# Reading a Charged Epitope: Heavy and Light Chain Mutations Against a DUF3223 Protein

The target is a DUF3223 domain-containing protein from Roseobacter sp. The site poses a problem of mixed chemistry. On the target, K26 and R30 offer positive charge from a helix, while D32 and D35 in the following loop, D41 in another helix and D70 in a strand offer negative charge. Between them lie the aromatic ring of Y31, the greasy side chain of I33, the small polar S38, and a turn containing F73 and G74. A binder must place the right charge beside each patch and still fill the uncharged ground between them.

All structures and outcomes here were computed, not measured, and whether any of these designs really binds is unknown.

Target sequence: MARKIPVTVGGIEYESKKDAIEHFKKMLNRYDIGDRVSAGDQAELHELVKRHPEAEARIGTGVESFSVRDGDFGTQCFSITRLDGTTQNFSFRACI

The starting binder is an antibody Fv, with a heavy and a light variable domain. Residues are numbered sequentially along each chain.

Starting design: VH: DVQLQESGPSLVKPSQTLSLTCSVTGDSITRRSWSWIRKFPGNRLEYMGFVRYRDYTFYNPSLKSRISITRDTSKNQYYLDLNSVTTEDTATYYCANRNLDYWGQGTLVTVSA VL: DIVLTQSPATLSVTPGNSVSLSCRASQSVHDQLHWYQQKSHESPRLLIKYANTLESGIPSRFSGSGSGTDFTLSINSVETEDFGMYFCQQNDDLPYTFGGGTKLEIK

Backbone model:
């Protein structure tokens, strides 16, 4: 039996990495390409992006908002709009 | 402003295929997702499915394999095909964007012998 | 499928009074709950998105609250044009689902 390793994002505990991945995958798939995410989802993504191995580089000048943009091969990806107006995709999987 | 308009027959016989067109103006359909919804007699609404960028689809499992949603980006239109209809498919059919903030006017389709 | 249960089924109100409509989800839908108005022979009209965000062009007497499983649509000082059907809708999980509706009618 594989050992479950809990993951905590912004005070919310997931019983395993799989559970966290499914949560953010479901969140991502609520949106269409070009959509800004809801206020509730933005709060979670603010906490999630801090866990990215390259969080400083991804965040850059600061997060103004989160949206969904094109990913590879017709997929979707979360995207940061920075305070300076530039944008940056990031993988939620890399944050878990 | 985005506008959607349904078109197609108002009467379909049992066992036939119900085919509807949604014409979209005010935006390109190419990079967004587009839905079909129906409202049965008695005010029950059912989300049927969507087609999205690169022709990916979602279909409500309640429709099993009877449903097909396709698009033609050169005409800025998308389509509903519902196979093997019965009188239980009598409903008002709406096209809408995926977020359901733009709706067509709806078209009543009656399935009757 | 996520079941949305609306109550009451019918709500009779005198214009000028305030009302609250309930929507309860069978599991958490987070903030992914939206409210629609539908009058006879019209398409649904979005009122509130993401539980509490007023759609552009909707009068400020409409408001939404709640999260998770319990949601409320409030209409402050009901006007005669507000009578009709009200539906909640979730897009937290596919297939998207609608509540059974609340009919708002003149008392």
């Amino acid at each position: 039996m594989a050992r479950k390793i809990p993951v905590t994002v912004g005070g919310i505990e997931y019983e395993s990495k799989k559970d966290a991945i499914e949560h953010f995958k479901k969140m991502l798939n609520r949106y269409d390409i070009g959509d800004r995410v809801s206020a509730g989802d933005q709060a979670e993504l603010h906490e999630l992006v801090k866990r990215h191995p390259e969080a400083e580089a991804r965040i850059g000048t600061g997060v103004e908002s989160f949206s969904v943009r094109d990913g590879d091969f017709g997929t979707q990806c979360f995207s940061i709009t920075r305070l300076d107006g530039t944008t940056q995709n990031f993988s939620f999987r890399a944050c878990i | 402003d985005v506008q959607l308009q349904e078109s197609g027959p108002s009467l379909v016989k049992p066992s036939q295929t119900l085919s509807l067109t949604c014409s979209v103006t005010g935006d390109s359909i190419t990079r967004r997702s587009w839905s079909w919804i129906r409202k049965f007699p008695g005010n029950r609404l059912e989300y049927m499915g969507f087609v999205r960028y690169r022709d990916y689809t979602f279909y409500n499992p309640s429709l099993k394999s009877r449903i097909s949603i396709t698009r033609d980006t050169s005409k800025n239109q998308y389509y509903l095909d519902l196979n093997s209809v019965t009188t239980e498919d009598t409903a008002t059919y709406y096209c809408a964007n995926r977020n359901l903030d733009y709706w067509g006017q709806g078209t009543l389709v009656t399935v009757s012998a | 499928d996520i079941v949305l249960t609306q109550s009451p089924a019918t709500l009779s109100v005198t214009p000028g009074n305030s009302v609250s409509l309930s929507c309860r989800a069978s599991q958490s839908v987070h903030d992914q709950l939206h409210w629609y108005q539908q009058k006879s022979h019209e398409s649904p009209r979005l009122l509130i998105k993401y539980a509490n965000t007023l759609e552009s062009g909707i009068p400020s007497r409409f408001s939404g609250s709640g999260s998770g499983t319990d949601f409320t649509l409030s209409i402050n000082s009901v006007e005669t044009e507000d009578f009709g059907m009200y539906f909640c809708q979730q897009n937290d999980d596919l297939p998207y689902t609608f509540g059974g509706g609340t009919k708002l009618e003149i008392k």

In the starting model, arginines in the first two heavy-chain loops faced the acidic and turn regions of the target, while light D92 and D93 sat near its basic helix. Each trial below changed the current lead, meaning the best-ranked design up to that point. A mutation was carried forward only if it ranked better.

## Trial 1: heavy R98F

Heavy R98 sat in CDR-H3, in the middle of the interface. The mutation R98F ranked far better than the starting design and became the current lead.

R98 had made a hydrogen bond to the backbone of target N29. F98 instead packed against target R30, Y31 and D32. The likely benefit is that an aromatic side chain covered this central surface more fully than the arginine had. The surroundings changed too: heavy R52 moved from packing on target Q76 to hydrogen bonding with the backbone of N29 and Y31, while heavy R32 lost its salt bridge with D32. The gain may therefore not belong to the ring alone.

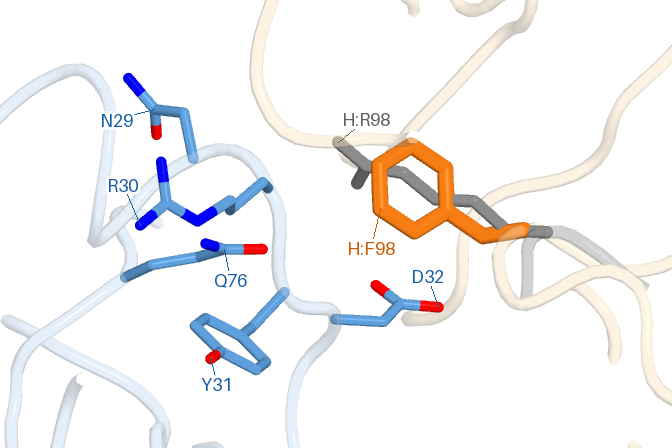
Heavy R98F, with the old side chain in gray, the new one in orange and target residues N29, R30, Y31, D32 and Q76 in blue. Here and below, any dashes link polar atoms that lie close in one sampled model; the description keeps to bonds found in a majority of the models.

## Trial 2: light D93A

Light D93, in CDR-L3, faced the target's basic helix. With D93A, the modelled interaction got weaker, so D93 stayed.

The aspartate had formed a salt bridge with target K26. Alanine, short and uncharged, was left with only a marginal contact there. Loss of the opposite charge beside the lysine is the probable reason for the poorer ranking.

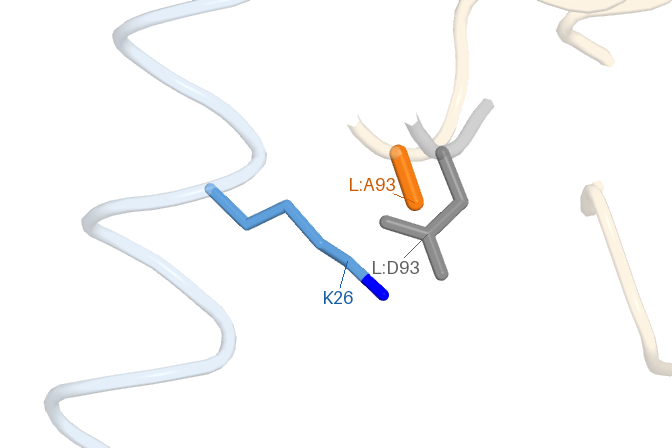
Light D93A beside target residue K26.

## Trial 3: heavy F98W

This trial returned to heavy position 98, replacing one aromatic side chain with a larger one. F98W was strongly disfavored by the calculation, and the current lead kept F98.

The phenylalanine had packed on target R30, Y31 and D32. For the tryptophan, the model gave no placement that could be trusted, so its contacts cannot be compared. Tryptophan's extra bulk may have been hard to accommodate, but that is only a guess. The result does suggest that being aromatic was not enough at this position.

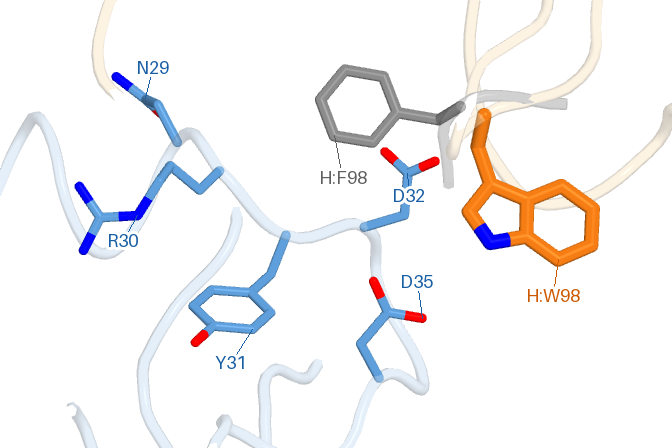
Heavy F98W in the region of target residues N29, R30, Y31, D32 and D35.

## Trial 4: light D31S

Light D31 lay in CDR-L1, with an awkward neighborhood: it hydrogen bonded to target S38 and to the backbone of G40, yet its negative charge was close to that of D41. D31S ranked worse than the current lead and was set aside.

The serine kept no stable contact with the target. Although the mutation removed the like charge near D41, the shorter side chain also gave up the hydrogen bonds, which probably mattered more. Contacts made by heavy R52 and light Q32 disappeared as well, so the damage was not confined to one residue.

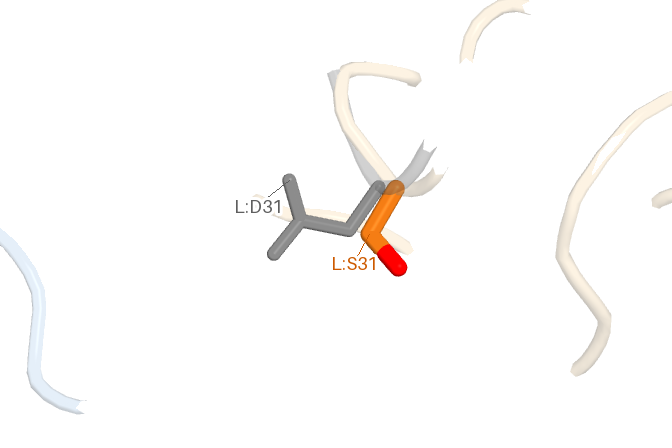
Light D31S, with the old binder laid onto the new pose and no target residue close enough to be drawn.

## Trial 5: heavy S33D

Heavy S33, in CDR-H1, met target D32 through both its backbone and its side chain, with a hydrogen bond from each. S33D was computed to be highly unfavorable, and S33 remained in the current lead.

The backbone hydrogen bond survived, but the new aspartate placed a negative charge close to the one on D32. Repulsion between them is a reasonable explanation. The whole pose also shifted, and heavy R31 lost its salt bridge with target D70.

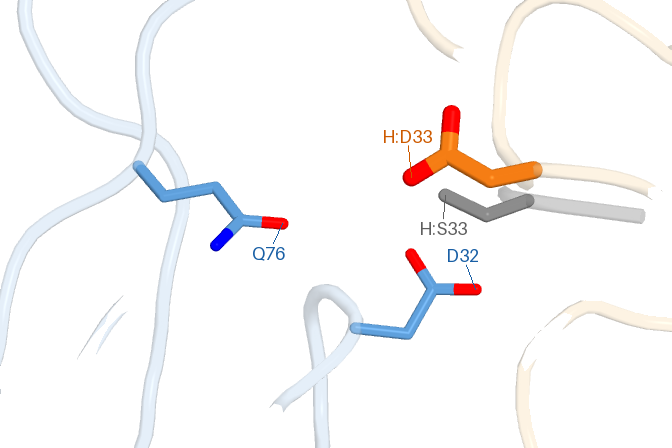
Heavy S33D near target residues D32 and Q76.

## Trial 6: heavy N99K

Heavy N99, in CDR-H3, made a hydrogen bond to target D35. Replacing it with lysine, N99K, ranked far worse, so the asparagine was retained.

On paper the exchange looks attractive, because K99 formed a salt bridge with D35. Elsewhere, however, light Y50 stopped packing on target Y31, and heavy R54 lost its hydrogen bond to the backbone of F73. These losses may have contributed, but the contacts do not fully explain so large a drop. The lesson is a cautious one: an added salt bridge does not guarantee a better predicted interface.

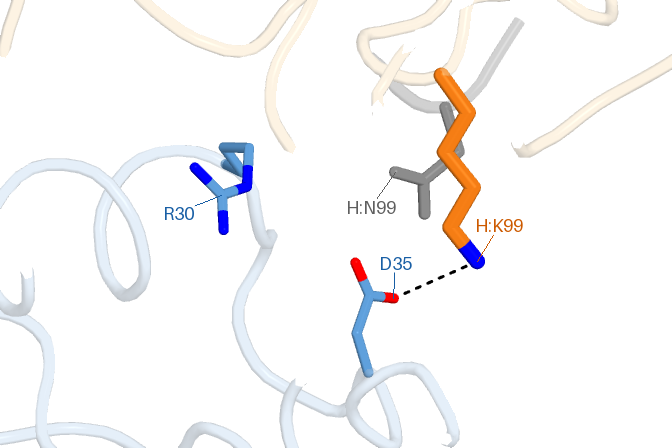
Heavy N99K near target residues R30 and D35.

## Trial 7: heavy Y53R

Heavy Y53, in CDR-H2, packed on target G74. With Y53R the modelled interaction got stronger, and this version became the current lead, now carrying heavy R98F + Y53R.

The arginine packed on both I33 and G74, hydrogen bonded to the backbone of G74 and formed a salt bridge with D70. A long, positively charged side chain probably suited this spot because it could combine packing with polar contacts near an acidic residue.

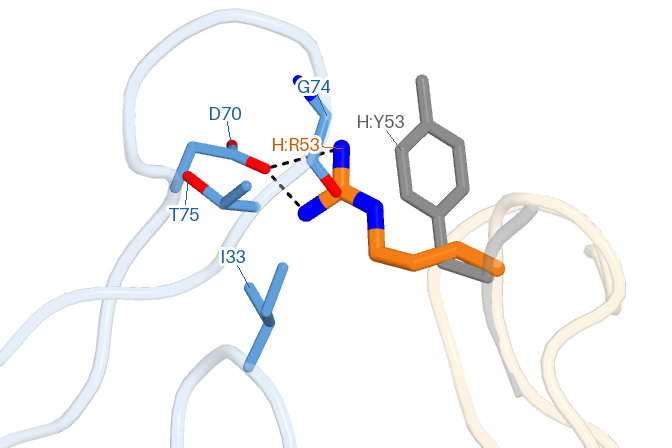
Heavy Y53R among target residues I33, D70, G74 and T75.

## Trial 8: light D31N

Light position 31 was tested again, this time with a side chain close to aspartate in size but without its charge. D31N fell far behind the current lead and was not kept.

The aspartate's hydrogen bonds to target S38 and the backbone of G40 were lost, leaving the asparagine with only a faint contact at G40. As with serine at this position, easing the charge conflict with D41 did not compensate. Both results fit the inference that the aspartate's hydrogen bonds were worth more than the repulsion cost. Heavy R52 and R54 also lost backbone contacts.

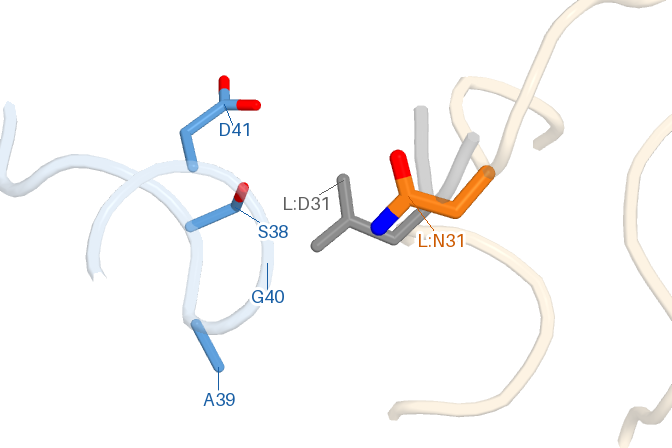
Light D31N near target residues S38, A39, G40 and D41.

## Trial 9: light Y50T

Light Y50, in CDR-L2, packed on target Y31 and S38. The mutation Y50T was heavily disfavored by the calculation, and the tyrosine stayed.

The threonine made no lasting contact with the target. It is much smaller than tyrosine and has no aromatic ring, so the loss of packing surface is the simplest explanation. The heavy chain was affected too: R52 lost its salt bridge with D32, and R53 lost its hydrogen bond to the backbone of G74.

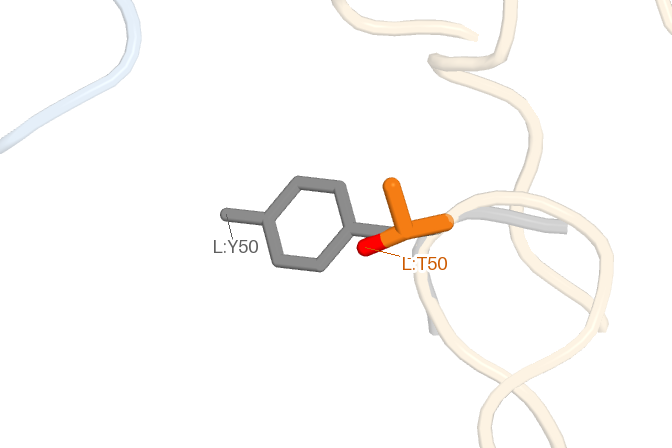
Light Y50T, with the old binder laid onto the new pose and no target residue close enough to be drawn.

## Trial 10: heavy R53V

Here the arginine introduced at heavy position 53 was exchanged for a short, greasy side chain. R53V ranked far worse, leaving R53 in the current lead.

R53 had packed on target I33 and G74, bonded to the backbone of G74 and paired with D70. Valine only grazed I33 and G74. Being shorter and uncharged, it could not replace the arginine's polar contacts, which probably accounts for part of the fall. Heavy R52 and R54 lost contacts as well.

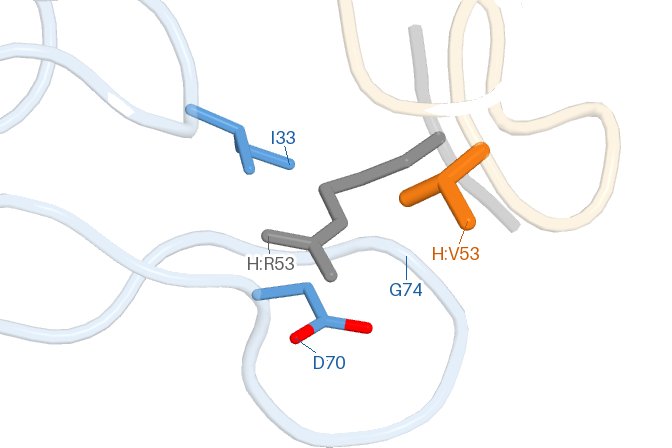
Heavy R53V near target residues I33, D70 and G74, with the old binder laid onto the new pose.

## Trial 11: heavy S33A

Heavy S33 was next stripped of its hydroxyl group. S33A ranked worse than the current lead, so the serine was kept.

The backbone hydrogen bond to target D32 remained, while the one from the side chain vanished. Since alanine is nearly the same size but cannot make that bond, its loss is the likely cause. A new salt bridge between light D92 and target K26 did not rescue the prediction.

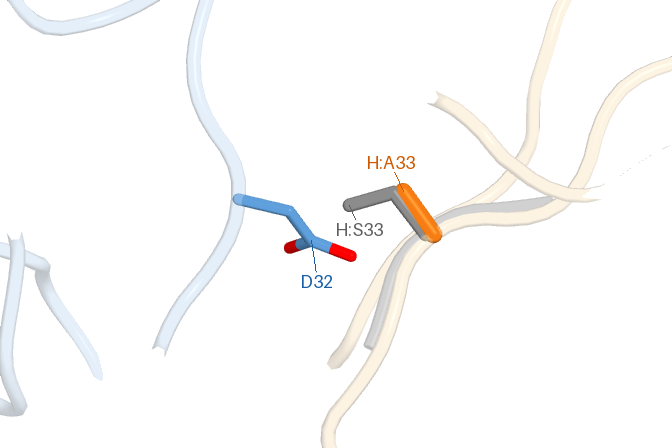
Heavy S33A beside target residue D32.

## Trial 12: light Y50D

This trial put a small acidic side chain at light position 50. Y50D was computed to be far less favorable than the current lead, which again kept Y50.

The aspartate still packed on target S38 but lost Y31. As with threonine at this position, the missing aromatic surface offers a plausible reason. Light Q32 also lost its hydrogen bond to Y31, and heavy R52 lost its contacts with N29 and D32.

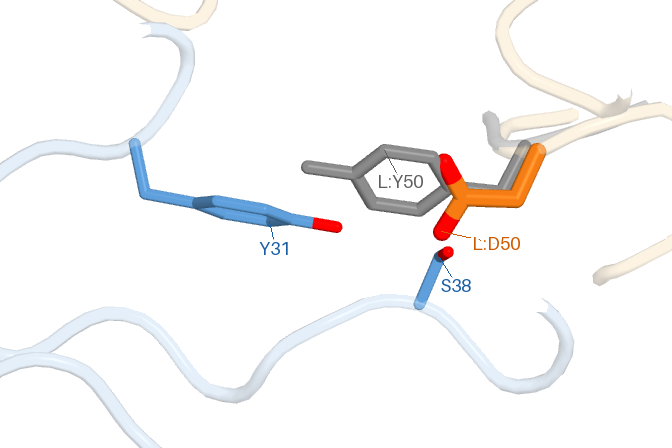
Light Y50D near target residues Y31 and S38.

## Trial 13: heavy R52Y

Heavy R52, in CDR-H2, hydrogen bonded to the backbone of target N29 and Y31 and formed a salt bridge with D32. R52Y weakened the predicted interaction, and the arginine was retained.

Tyrosine made a hydrogen bond to Q76 instead. That single polar contact probably could not make up for losing a positive charge beside D32 together with the backbone bonds. Heavy R53 also stopped packing on G74.

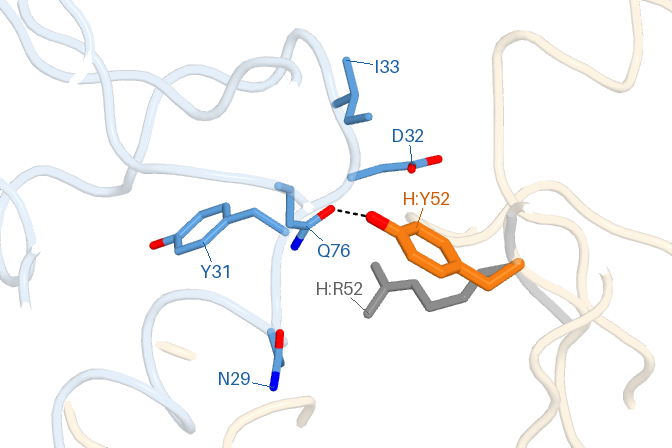
Heavy R52Y near target residues N29, Y31, D32, I33 and Q76.

## Trial 14: light Q32F

Light Q32, in CDR-L1, hydrogen bonded to target R30, Y31, S38 and D41, and also packed on R30. Q32F ranked far worse, so the glutamine stayed.

The phenylalanine touched the same target residues, but only by packing. Its side chain cannot hydrogen bond as glutamine's can, a likely handicap in such polar surroundings. Neighboring light D31 lost its contacts with S38 and G40 too.

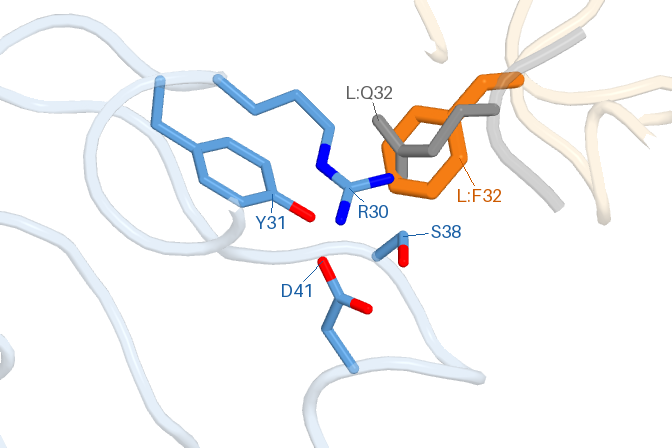
Light Q32F among target residues R30, Y31, S38 and D41.

## Trial 15: light D92Y

Light D92, in CDR-L3, formed a salt bridge with target R30. D92Y ranked better than the current lead and was carried forward.

Tyrosine gave up the salt bridge and packed on R30 instead. An aromatic ring can pair well with an arginine, and that may explain the improvement, although the contacts show an exchange rather than a clear gain.

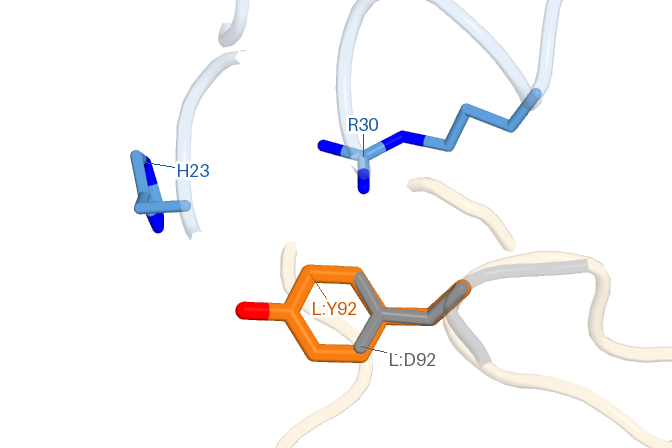
Light D92Y near target residues H23 and R30.

## The final design

The best-ranked design was the one from the last trial, carrying heavy R98F + Y53R and light D92Y. It ranked far better than the starting design, and its interface was modelled with confidence.

Final design: VH: DVQLQESGPSLVKPSQTLSLTCSVTGDSITRRSWSWIRKFPGNRLEYMGFVRRRDYTFYNPSLKSRISITRDTSKNQYYLDLNSVTTEDTATYYCANFNLDYWGQGTLVTVSA VL: DIVLTQSPATLSVTPGNSVSLSCRASQSVHDQLHWYQQKSHESPRLLIKYANTLESGIPSRFSGSGSGTDFTLSINSVETEDFGMYFCQQNYDLPYTFGGGTKLEIK

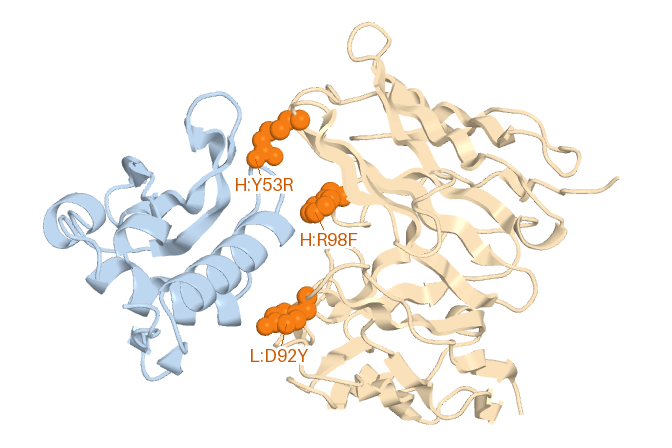
The whole final complex, with the target in pale blue, the binder in pale orange and the side chains that differ from the start shown as orange spheres.

## What this target wants from a binder

At the center, the predictions favored phenylalanine at heavy 98, packed on target R30, Y31 and D32. Both arginine and the larger tryptophan ranked far lower there. Light Y50 extended the aromatic contact to Y31 and S38, and neither small replacement served.

Around the acidic residues and the turn, the predictions favored arginine at heavy 52 and 53. Position 53 tolerated tyrosine less well and valine poorly. The final model no longer showed the salt bridge from R53 to D70, so that pairing should not be given all the credit. Heavy S33 suited D32 as a small side chain able to hydrogen bond; alanine lost that bond, and aspartate added repulsion.

On the light chain, D31 and Q32 were favored for their polar contacts around S38, G40 and D41. Near the basic helix, an acid at 93 suited K26, while tyrosine at 92 was preferred to aspartate beside R30.

The predictions therefore advise against placing negative charge next to D32, trimming Y50, or trading the hydrogen bonds of Q32 for greasy packing. They also advise against judging a mutation by one new contact: lysine at heavy 99 gained a salt bridge with D35 and still ranked far worse.